# Fitting an antibody Fv to the helices of an HPt domain

The site on this target, an HPt domain-containing protein from Methylobacterium, posed a problem of mixed chemistry. Its helices carried hydrophobic side chains close to charged glutamates and arginines. A binder had to cover the nonpolar surface while compensating any polar group that it cut off from water.

Target sequence: MVQDAPDRPAPPVYDSRTLEELEGIFGRTRLMDLLDRLKTEIGERLQAPVAERAALGQDAHTLLSVSGSLGFLDLSSRCSEVERACLQGADLTAPLAAARKSAATAVAAIRALQDRT

Starting antibody Fv: VH: EVQLQESGPSLVKPSQTLSLTCSVTGDKRAIAALSWIRKFPGNKLEYMGYIFNEDLIYYHPSLKSRISITRDTSKNQHYLQLSSVTTEDTATYYCANLLLSYWGEGTLVTVSA VL: DIVLTQSPATLSVTPGDSVSLSCRASQSVDNRLHWYQQKSHESPRLLIKYASTLASGIPSRFSGSGSGTDFTLSINSVETEDFGMYFCQQNSNGTITFGGGTKLEIK

Modelled complex:
């Protein structure tokens, strides 16, 4: 009998337990404002055209912190990879594409969370 | 593997400003938002406040006129300032994550002439 | 403002005794009530989260119960390492406060 290799689980877009804990502390209205702030930060820091590598590195550092604190751990990890590449002078093509893909998924998930009244 | 460490002067004179730094090391992604707590000599804890981001800061009402909590995300540091201190501000000061499940070691600050 | 009142202020017991510590909130905090232990020369340690959920690494002799305004921390068969301060803490609706504490001491 041949066992199938285990499927690699897709990384979760967000940690629902973290959001539940934050909702408990801040209330739903305040949590939704924080999620709006994350969408704004994504647009300003990651989806805007890249001006300079140093500026992108600083923006990536900010995004990894904001997204991580809200439980968006995949986005946070991808932003960490962008920051590292900026600091090391490495090629940005793959890390930036991965971060932007994770960010699009995060924005869609935030909109879904906000539509749940 | 998140580590929190408080630092700053251990002795402050009355009427001066107490200034402390909390440095975050290890996995910083989970602890961007921090709390400050102090323990008085009589073993009473006081929650002083938190910063989640620059637009979401909480201060205990009894401290609101004297307290400032800030951060520098590029340095992974958070800062506490408490102005116009008196001997009643002598305490061990802690930083902790927002959910208070990870605490720094604490630093004793004595306010004395 | 949510005030947490802990009783008794001091509880003197012999190792092996089972004890209960009370925390009462001035208004409902639902299950947003947490318990901490602080021994001499240590940072506070989370024991119970959300009224009744045992925190990671905490011995099963600790348990919590209650909801709304009345909460209890129970220690079944106190051990010598359990002596110290116990605090309740609430984090409902953007406010965070501690109770005044209960000192658990050897009789």
């Amino acid at each position: 009998m041949v066992q199938d290799a285990p499927d690699r689980p897709a990384p979760p877009v967000y940690d629902s337990r973290t959001l539940e804990e934050l909702e408990g502390i801040f209330g739903r209205t305040r949590l939704m404002d924080l999620l709006d702030r994350l969408k704004t930060e994504i647009g300003e820091r990651l989806q805007a055209p890249v001006a300079e590598r140093a500026a992108l590195g600083q923006d990536a550092h900010t995004l990894l912190s904001v997204s991580g604190s809200l439980g968006f751990l995949d986005l946070s990890s991808r932003c960490s990879e962008v920051e590292r590449a900026c600091l090391q002078g490495a090629d940005l093509t793959a890390p930036l594409a991965a971060a932007r893909k994770s960010a699009a998924t995060a924005v869609a998930a935030i909109r879904a969370l906000q539509d749940r009244t | 593997e998140v580590q929190l460490q408080e630092s700053g002067p251990s002795l402050v004179k009355p009427s001066q400003t107490l200034s402390l730094t909390c440095s975050v090391t290890g996995d910083k992604r989970a602890i961007a938002a921090l709390s400050w707590i102090r323990k008085f000599p009589g073993n009473k804890l006081e929650y002083m406040g938190y910063i989640f981001n620059e637009d979401l800061i909480y201060y205990h009402p009894s401290l609101k006129s004297r307290i400032s909590i800030t951060r520098d995300t590029s340095k992974n540091q958070h800062y506490l300032q408490l102005s116009s201190v008196t001997t009643e501000d002598t305490a061990t000061y802690y930083c902790a994550n927002l959910l208070l499940s990870y605490w720094g070691e604490g630093t004793l600050v004595t306010v004395s002439a | 403002d949510i005030v947490l009142t802990q009783s008794p202020a001091t509880l003197s017991v012999t190792p092996g005794d089972s004890v209960s510590l009370s925390c009462r909130a001035s208004q409902s905090v639902d299950n947003r009530l947490h318990w901490y232990q602080q021994k001499s020369h240590e940072s506070p340690r989370l024991l119970i989260k959300y009224a009744s959920t045992l925190a990671s690494g905490i011995p099963s002799r600790f348990s919590g119960s209650g909801s709304g305004t009345d909460f209890t921390l129970s220690i079944n068969s106190v051990e010598t390492e359990d002596f110290g301060m116990y605090f309740c803490q609430q984090n409902s609706n953007g406010t965070i406060t501690f109770g005044g504490g209960t000192k658990l001491e050897i009789k």

Nothing was assayed: all structures and effects on binding were predicted by a model. The prefixes H: and L: mark the binder's heavy and light chains, and residues without a prefix belong to the target. Numbering is sequential along each chain and follows no antibody scheme. Each mutant was made from the best design so far, called the template.

## 1. H:Leu56 to Phe

With H:Leu56 to Phe, the binder was predicted to be on par with the template. In CDR-H2, the leucine had rested against Phe26, Arg30 and Leu34. Phenylalanine kept the latter two contacts and lost Phe26, so the larger hydrophobic group appeared to be tolerated in this pose without adding anything. The edit was not kept.

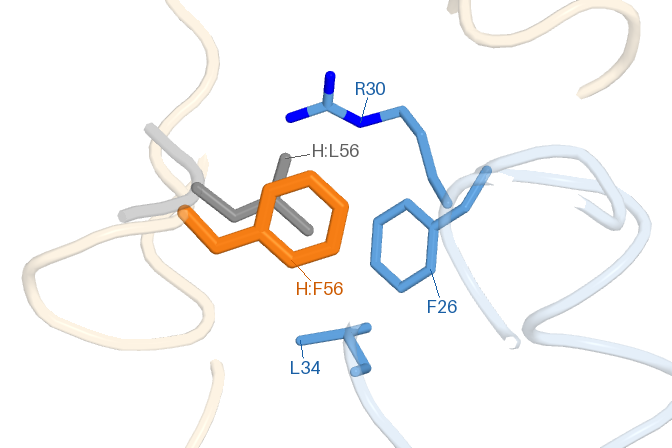
H:Leu56 to Phe, with the old side chain in gray, the new one in orange, and target residues Phe26, Arg30 and Leu34 in blue. The close-ups each come from a single predicted structure, whose polar contacts are dashed; a bond that most other predictions lack is treated as absent in the text.

## 2. H:Ala32 to Lys, H:Tyr50 to Leu, H:Leu56 to Ile

Owing to H:Ala32 to Lys, H:Tyr50 to Leu and H:Leu56 to Ile, the modelled complex weakened. The alanine had touched Ser65, while both CDR-H2 residues had helped cover Phe26. The mutant could not be placed reliably, leaving its contacts unknown. Crowding by lysine or poorer coverage of Phe26 might have contributed, and the template stood.

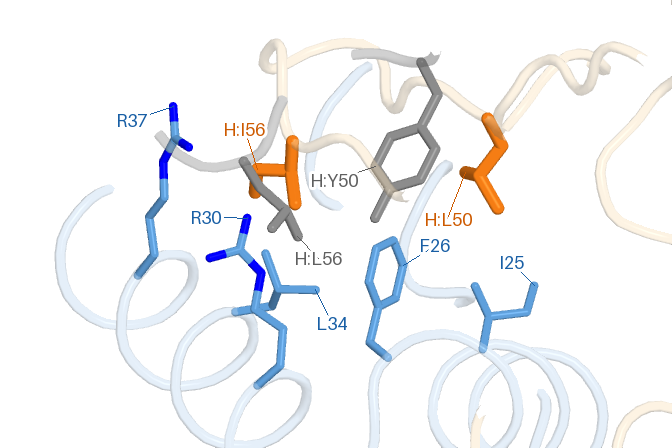
H:Leu56 to Ile and H:Tyr50 to Leu, with target residues Ile25, Phe26, Arg30, Leu34 and Arg37.

## 3. H:Lys28 to Arg

The prediction for H:Lys28 to Arg was that binding stayed flat. This CDR-H1 lysine had no consistent partner, and arginine only grazed His61 and Leu64. Exchanging one positive side chain for another at the rim probably mattered little. Lysine was retained.

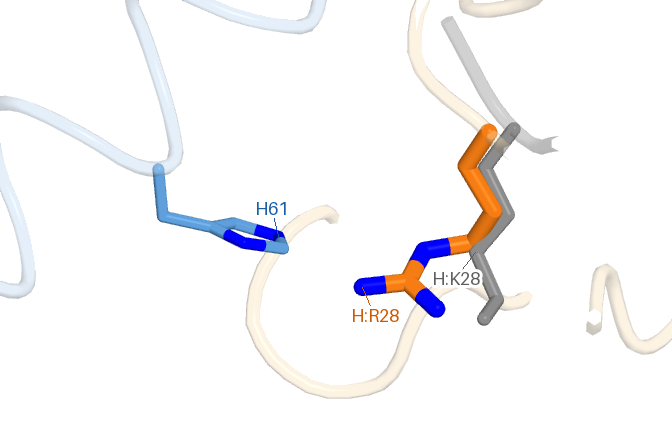
H:Lys28 to Arg, with target residue His61.

## 4. L:Asn91 to Ser

For the L:Asn91 to Ser mutant, predicted affinity held steady. The CDR-L3 asparagine had leaned on Ile25, whereas the shorter serine merely brushed Gly24 and Ile25. The original packing therefore seemed to contribute little, and the template was unchanged.

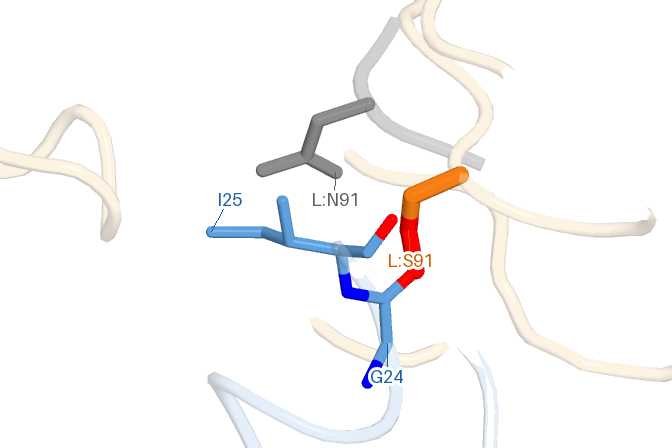
L:Asn91 to Ser, with target residues Gly24 and Ile25.

## 5. H:Leu56 to Met, L:Arg32 to Lys, L:Gly94 to Arg

Once H:Leu56 to Met, L:Arg32 to Lys and L:Gly94 to Arg were made, the computed interaction was undermined. Methionine kept Arg30 and Leu34 but lost Phe26, and lysine loosened the contact with Gly24. The glycine had formed a backbone-to-backbone hydrogen bond with Ile25. Its replacement lay against Phe26 and bonded to that residue's backbone, but brought a positive charge near Arg30. Repulsion was a plausible cost, although no edit was tested separately. All three were discarded.

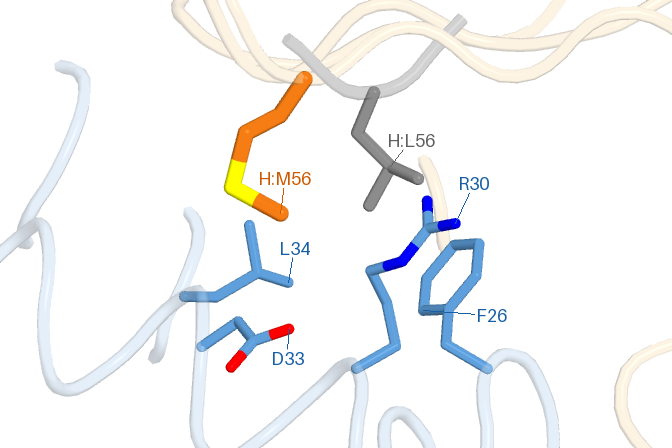
H:Leu56 to Met, with target residues Phe26, Arg30, Asp33 and Leu34.

## 6. H:Asp55 to Asn, H:Leu56 to Pro, L:Gly94 to Ile

Computed against the template, H:Asp55 to Asn, H:Leu56 to Pro and L:Gly94 to Ile were negative for binding. No dependable structure emerged, so explanations remained tentative. Asparagine removed the charge behind a salt bridge to Arg37, proline restricted the CDR-H2 backbone, and isoleucine might have distorted the loop where glycine had bonded to Ile25. None was carried forward.

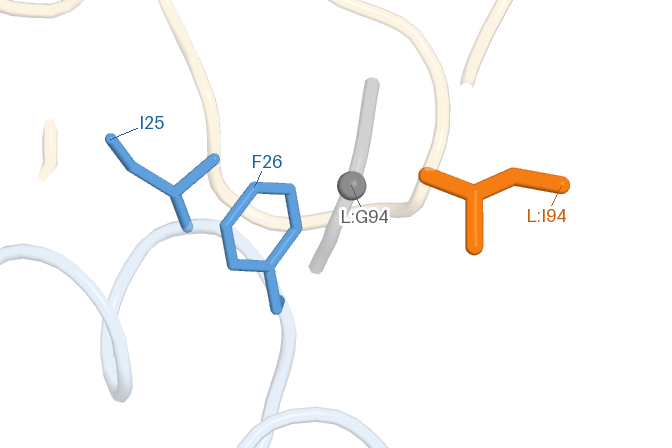
L:Gly94 to Ile, with the mutant laid onto the template's pose beside target residues Ile25 and Phe26.

## 7. H:Leu98 to Tyr

H:Leu98 to Tyr was predicted to give a far poorer binder than the template. This CDR-H3 leucine had nestled against Ile25 and Phe26, and the mutant's placement was uncertain. A rigid ring tipped with a hydroxyl may have been too large or too polar for that hydrophobic spot. Leucine stayed.

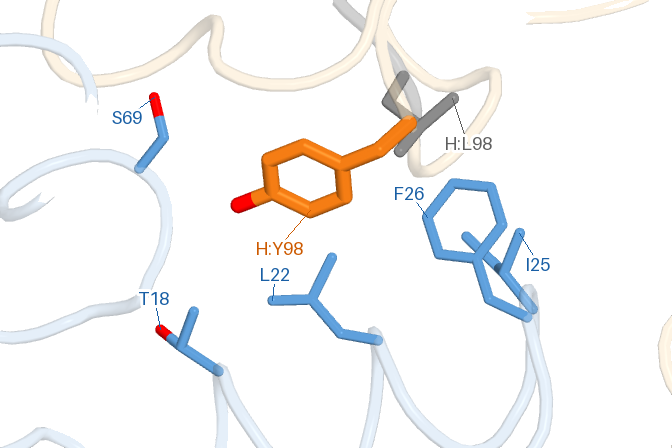
H:Leu98 to Tyr, with target residues Thr18, Leu22, Ile25, Phe26 and Ser69.

## 8. H:Phe52 to Asp, L:Tyr50 to Ser, L:Asn93 to Pro

Owing to H:Phe52 to Asp, L:Tyr50 to Ser and L:Asn93 to Pro, the predicted complex weakened greatly. The phenylalanine had sat among Phe26, Leu34, Ser69 and Leu70. The tyrosine had touched Glu21, and the asparagine had skimmed Gly24 and Ile25. New contacts could not be assigned with confidence. Putting a carboxylate into a largely nonpolar patch was a likely penalty, though the other edits could have shared the blame. The set was dropped.

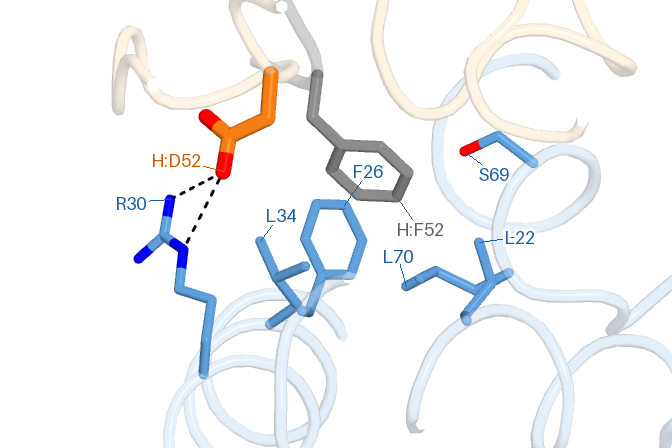
H:Phe52 to Asp, with target residues including Phe26, Leu34, Ser69 and Leu70.

## 9. H:Leu56 to Ala, H:Leu99 to Ser, L:Asn91 to Thr

The prediction for H:Leu56 to Ala, H:Leu99 to Ser and L:Asn91 to Thr was that binding went sharply up. The Fv shifted on the target. H:Ala56 met Arg37 in place of Phe26, Arg30 and Leu34; H:Ser99 met Leu22 in place of Glu21 and Ile25; and L:Thr91 lay against Phe26 and Gly27 in place of Ile25.

Unedited residues changed partners too. H:Tyr50 gained Arg30, while H:Phe52 left Ser69 and gained Arg37 and Val66. Trimming two leucines may have let the Fv settle into a better fit, but no single edit could be credited. This mutant became the template.

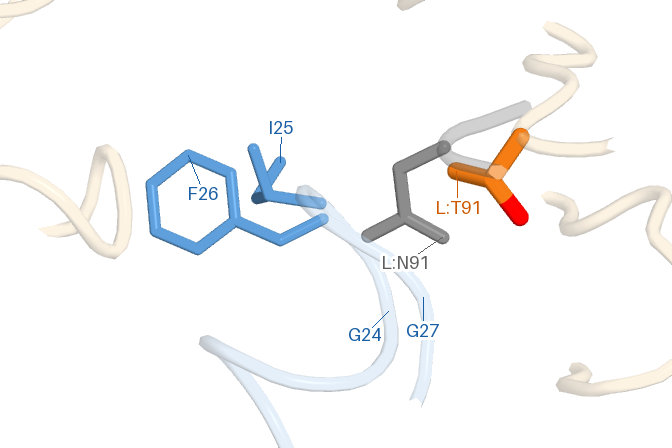
L:Asn91 to Thr, with the old binder laid onto the new pose beside target residues Gly24, Ile25, Phe26 and Gly27.

## 10. H:Ala56 to Phe

For the H:Ala56 to Phe mutant, predicted affinity declined steeply. The ring reached Asp33 and Leu34 as well as Arg37, yet hydrogen bonds disappeared from L:Ser56 to Glu20 and from L:Gln89 to the Gly24 backbone. Phenylalanine had been tolerated here in mutant 1, which suggested that the shifted pose left less room, so that bulk disturbed the light chain's fit. Alanine was retained.

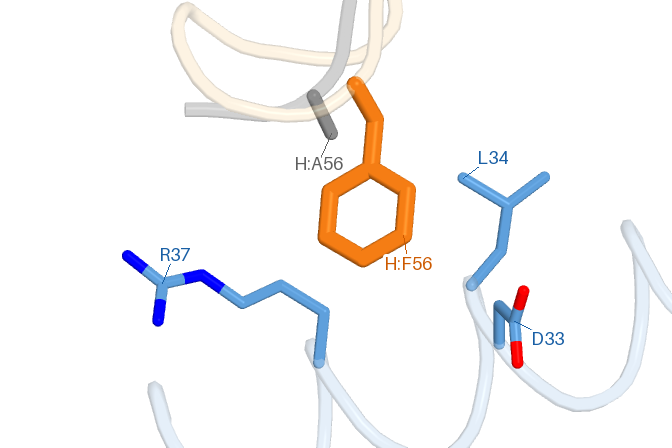
H:Ala56 to Phe, with target residues Asp33, Leu34 and Arg37.

## 11. H:Ile31 to Asn, L:Gln89 to Asp, L:Thr91 to Glu

Once H:Ile31 to Asn, L:Gln89 to Asp and L:Thr91 to Glu were made, the modelled interaction was severely undermined. The isoleucine had only grazed Ser69, but the glutamine had hydrogen-bonded to the backbone of Gly24 and Ile25, and the threonine had covered Phe26 and Gly27. The mutant gave no trustworthy pose. Carboxylates are costly to bury and cannot donate hydrogen bonds to backbone carbonyls, which offered a possible explanation. The template stood.

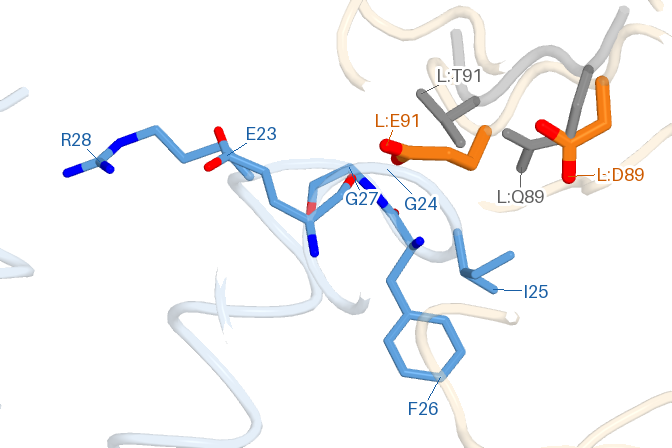
L:Thr91 to Glu and L:Gln89 to Asp, with the mutant laid onto the template's pose beside target residues Glu23 through Arg28.

## 12. H:Tyr58 to Phe

Computed against the template, H:Tyr58 to Phe was strongly negative for binding. Both rings rested on Arg30, so this residue's own contacts did not explain the drop. Nearby, H:Tyr50 lost its hydrogen bond to Arg30, and Arg37 lost its contacts with H:Ala56 and the H:Asp55 backbone. The hydroxyl may have helped organize CDR-H2 indirectly. Tyrosine stayed.

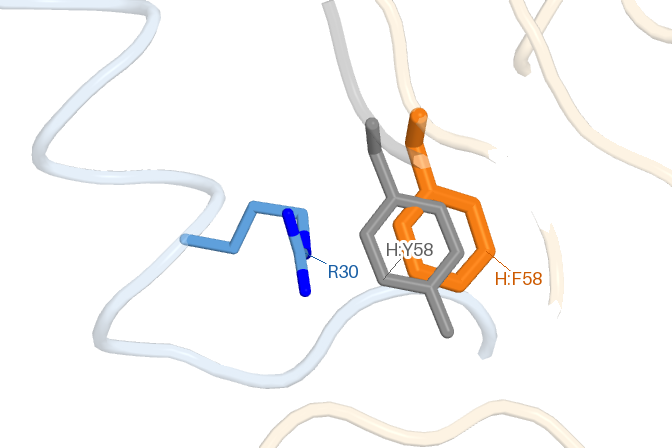
H:Tyr58 to Phe, with target residue Arg30.

## 13. H:Asn53 to Leu

H:Asn53 to Leu was predicted to give a better binder than the template. This CDR-H2 position traded a hydrogen bond to Glu41 for packing against Arg37, Glu41 and Val66. H:Asp55 exchanged its backbone hydrogen bond to Arg37 for a salt bridge, H:Ala56 lost touch with Arg37, and L:Arg45 no longer sat near the like-charged Arg17. Leucine probably suited the surface formed by the valine and the nonpolar stems of the two charged residues. The mutant became the template.

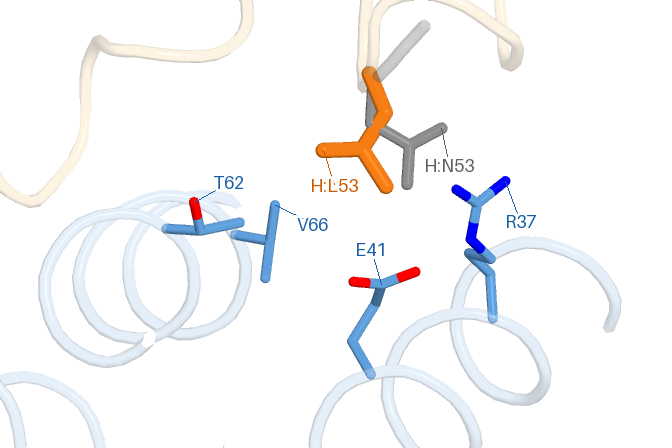
H:Asn53 to Leu, with target residues Arg37, Glu41, Thr62 and Val66.

## 14. H:Ala30 to Leu, L:Ala55 to Gly, L:Ser56 to Asp

Owing to H:Ala30 to Leu, L:Ala55 to Gly and L:Ser56 to Asp, the modelled complex weakened greatly. The heavy-chain position remained marginal, and glycine lost a faint contact with Glu20. Aspartate gave up the serine's hydrogen bonds to Glu20 for a salt bridge to Arg17. Although contacts appeared elsewhere, L:Tyr36 lost its bonds to the Gly24 and Ile25 backbone, and H:Ser99 left Leu22. The gains apparently failed to repay these losses, and the edits were dropped.

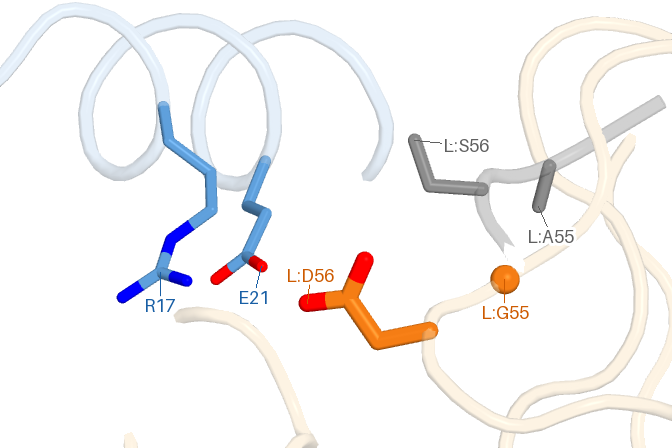
L:Ser56 to Asp and L:Ala55 to Gly, with the old binder laid onto the new pose beside target residues Arg17 and Glu21.

## 15. H:Ala30 to Val, H:Leu100 to Pro, L:Tyr50 to Phe

The prediction for H:Ala30 to Val, H:Leu100 to Pro and L:Tyr50 to Phe was that binding went sharply down. Neither valine nor proline held a steady contact, whereas the leucine had covered Ile25. The tyrosine had hydrogen-bonded to Glu23 and the Arg28 backbone, but phenylalanine simply lay against Gly24. The pose shifted, parting H:Tyr50 from Arg30 and H:Phe52 from Arg37. The missing hydroxyl and the proline in CDR-H3 were both plausible causes. The template was kept.

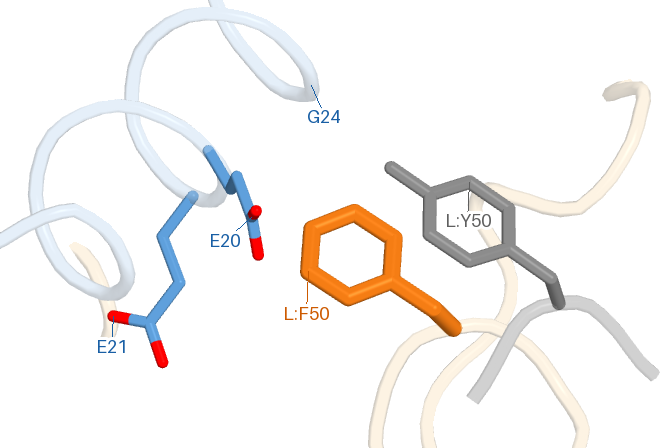
L:Tyr50 to Phe, with the old binder laid onto the new pose beside target residues Glu20, Glu21 and Gly24.

## What the predictions favored

The best design was mutant 13, which combined H:Asn53 to Leu with H:Leu56 to Ala, H:Leu99 to Ser and L:Asn91 to Thr. It was predicted to bind far better than the start, through a confidently modelled interface.

Final sequence: VH: EVQLQESGPSLVKPSQTLSLTCSVTGDKRAIAALSWIRKFPGNKLEYMGYIFLEDAIYYHPSLKSRISITRDTSKNQHYLQLSSVTTEDTATYYCANLSLSYWGEGTLVTVSA VL: DIVLTQSPATLSVTPGDSVSLSCRASQSVDNRLHWYQQKSHESPRLLIKYASTLASGIPSRFSGSGSGTDFTLSINSVETEDFGMYFCQQTSNGTITFGGGTKLEIK

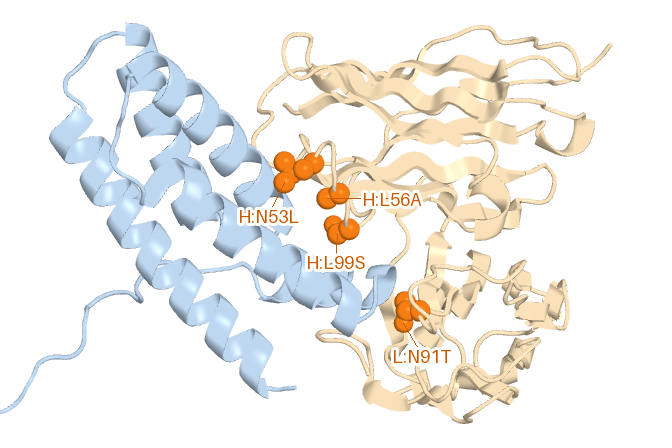
The whole final complex, with the target in pale blue, the binder in pale orange and the side chains that differ from the start as orange spheres.

The predictions favored hydrophobic cover for Ile25 and Phe26, supplied by H:Leu98, H:Leu100, H:Tyr50 and L:Ile96. They also favored nonpolar H:Phe52 and H:Leu53 across the patch formed by Leu34, Arg37, Val66 and Leu70. Charged target residues had matching partners: acidic H:Asp55 for Arg37, H:Tyr50 and H:Tyr58 for Arg30, L:Lys49 and L:Ser56 for Glu20, and L:Tyr50 for Glu23. The hydrogen-bond donors L:Tyr36 and L:Gln89 held the backbone of Gly24 and Ile25. Many of these roles were inferred from contacts and never tested singly.

The preferred pose came with small side chains at H:56 and H:99 and threonine at L:91, introduced together. The clearest things to avoid were tyrosine at H:98 in the starting pose and, in the preferred pose, a bulky ring at H:56 or loss of the H:Tyr58 hydroxyl. Combined edits argued, less firmly, against carboxylates at H:52, L:56, L:89 and L:91, and against positive charge beside Arg30.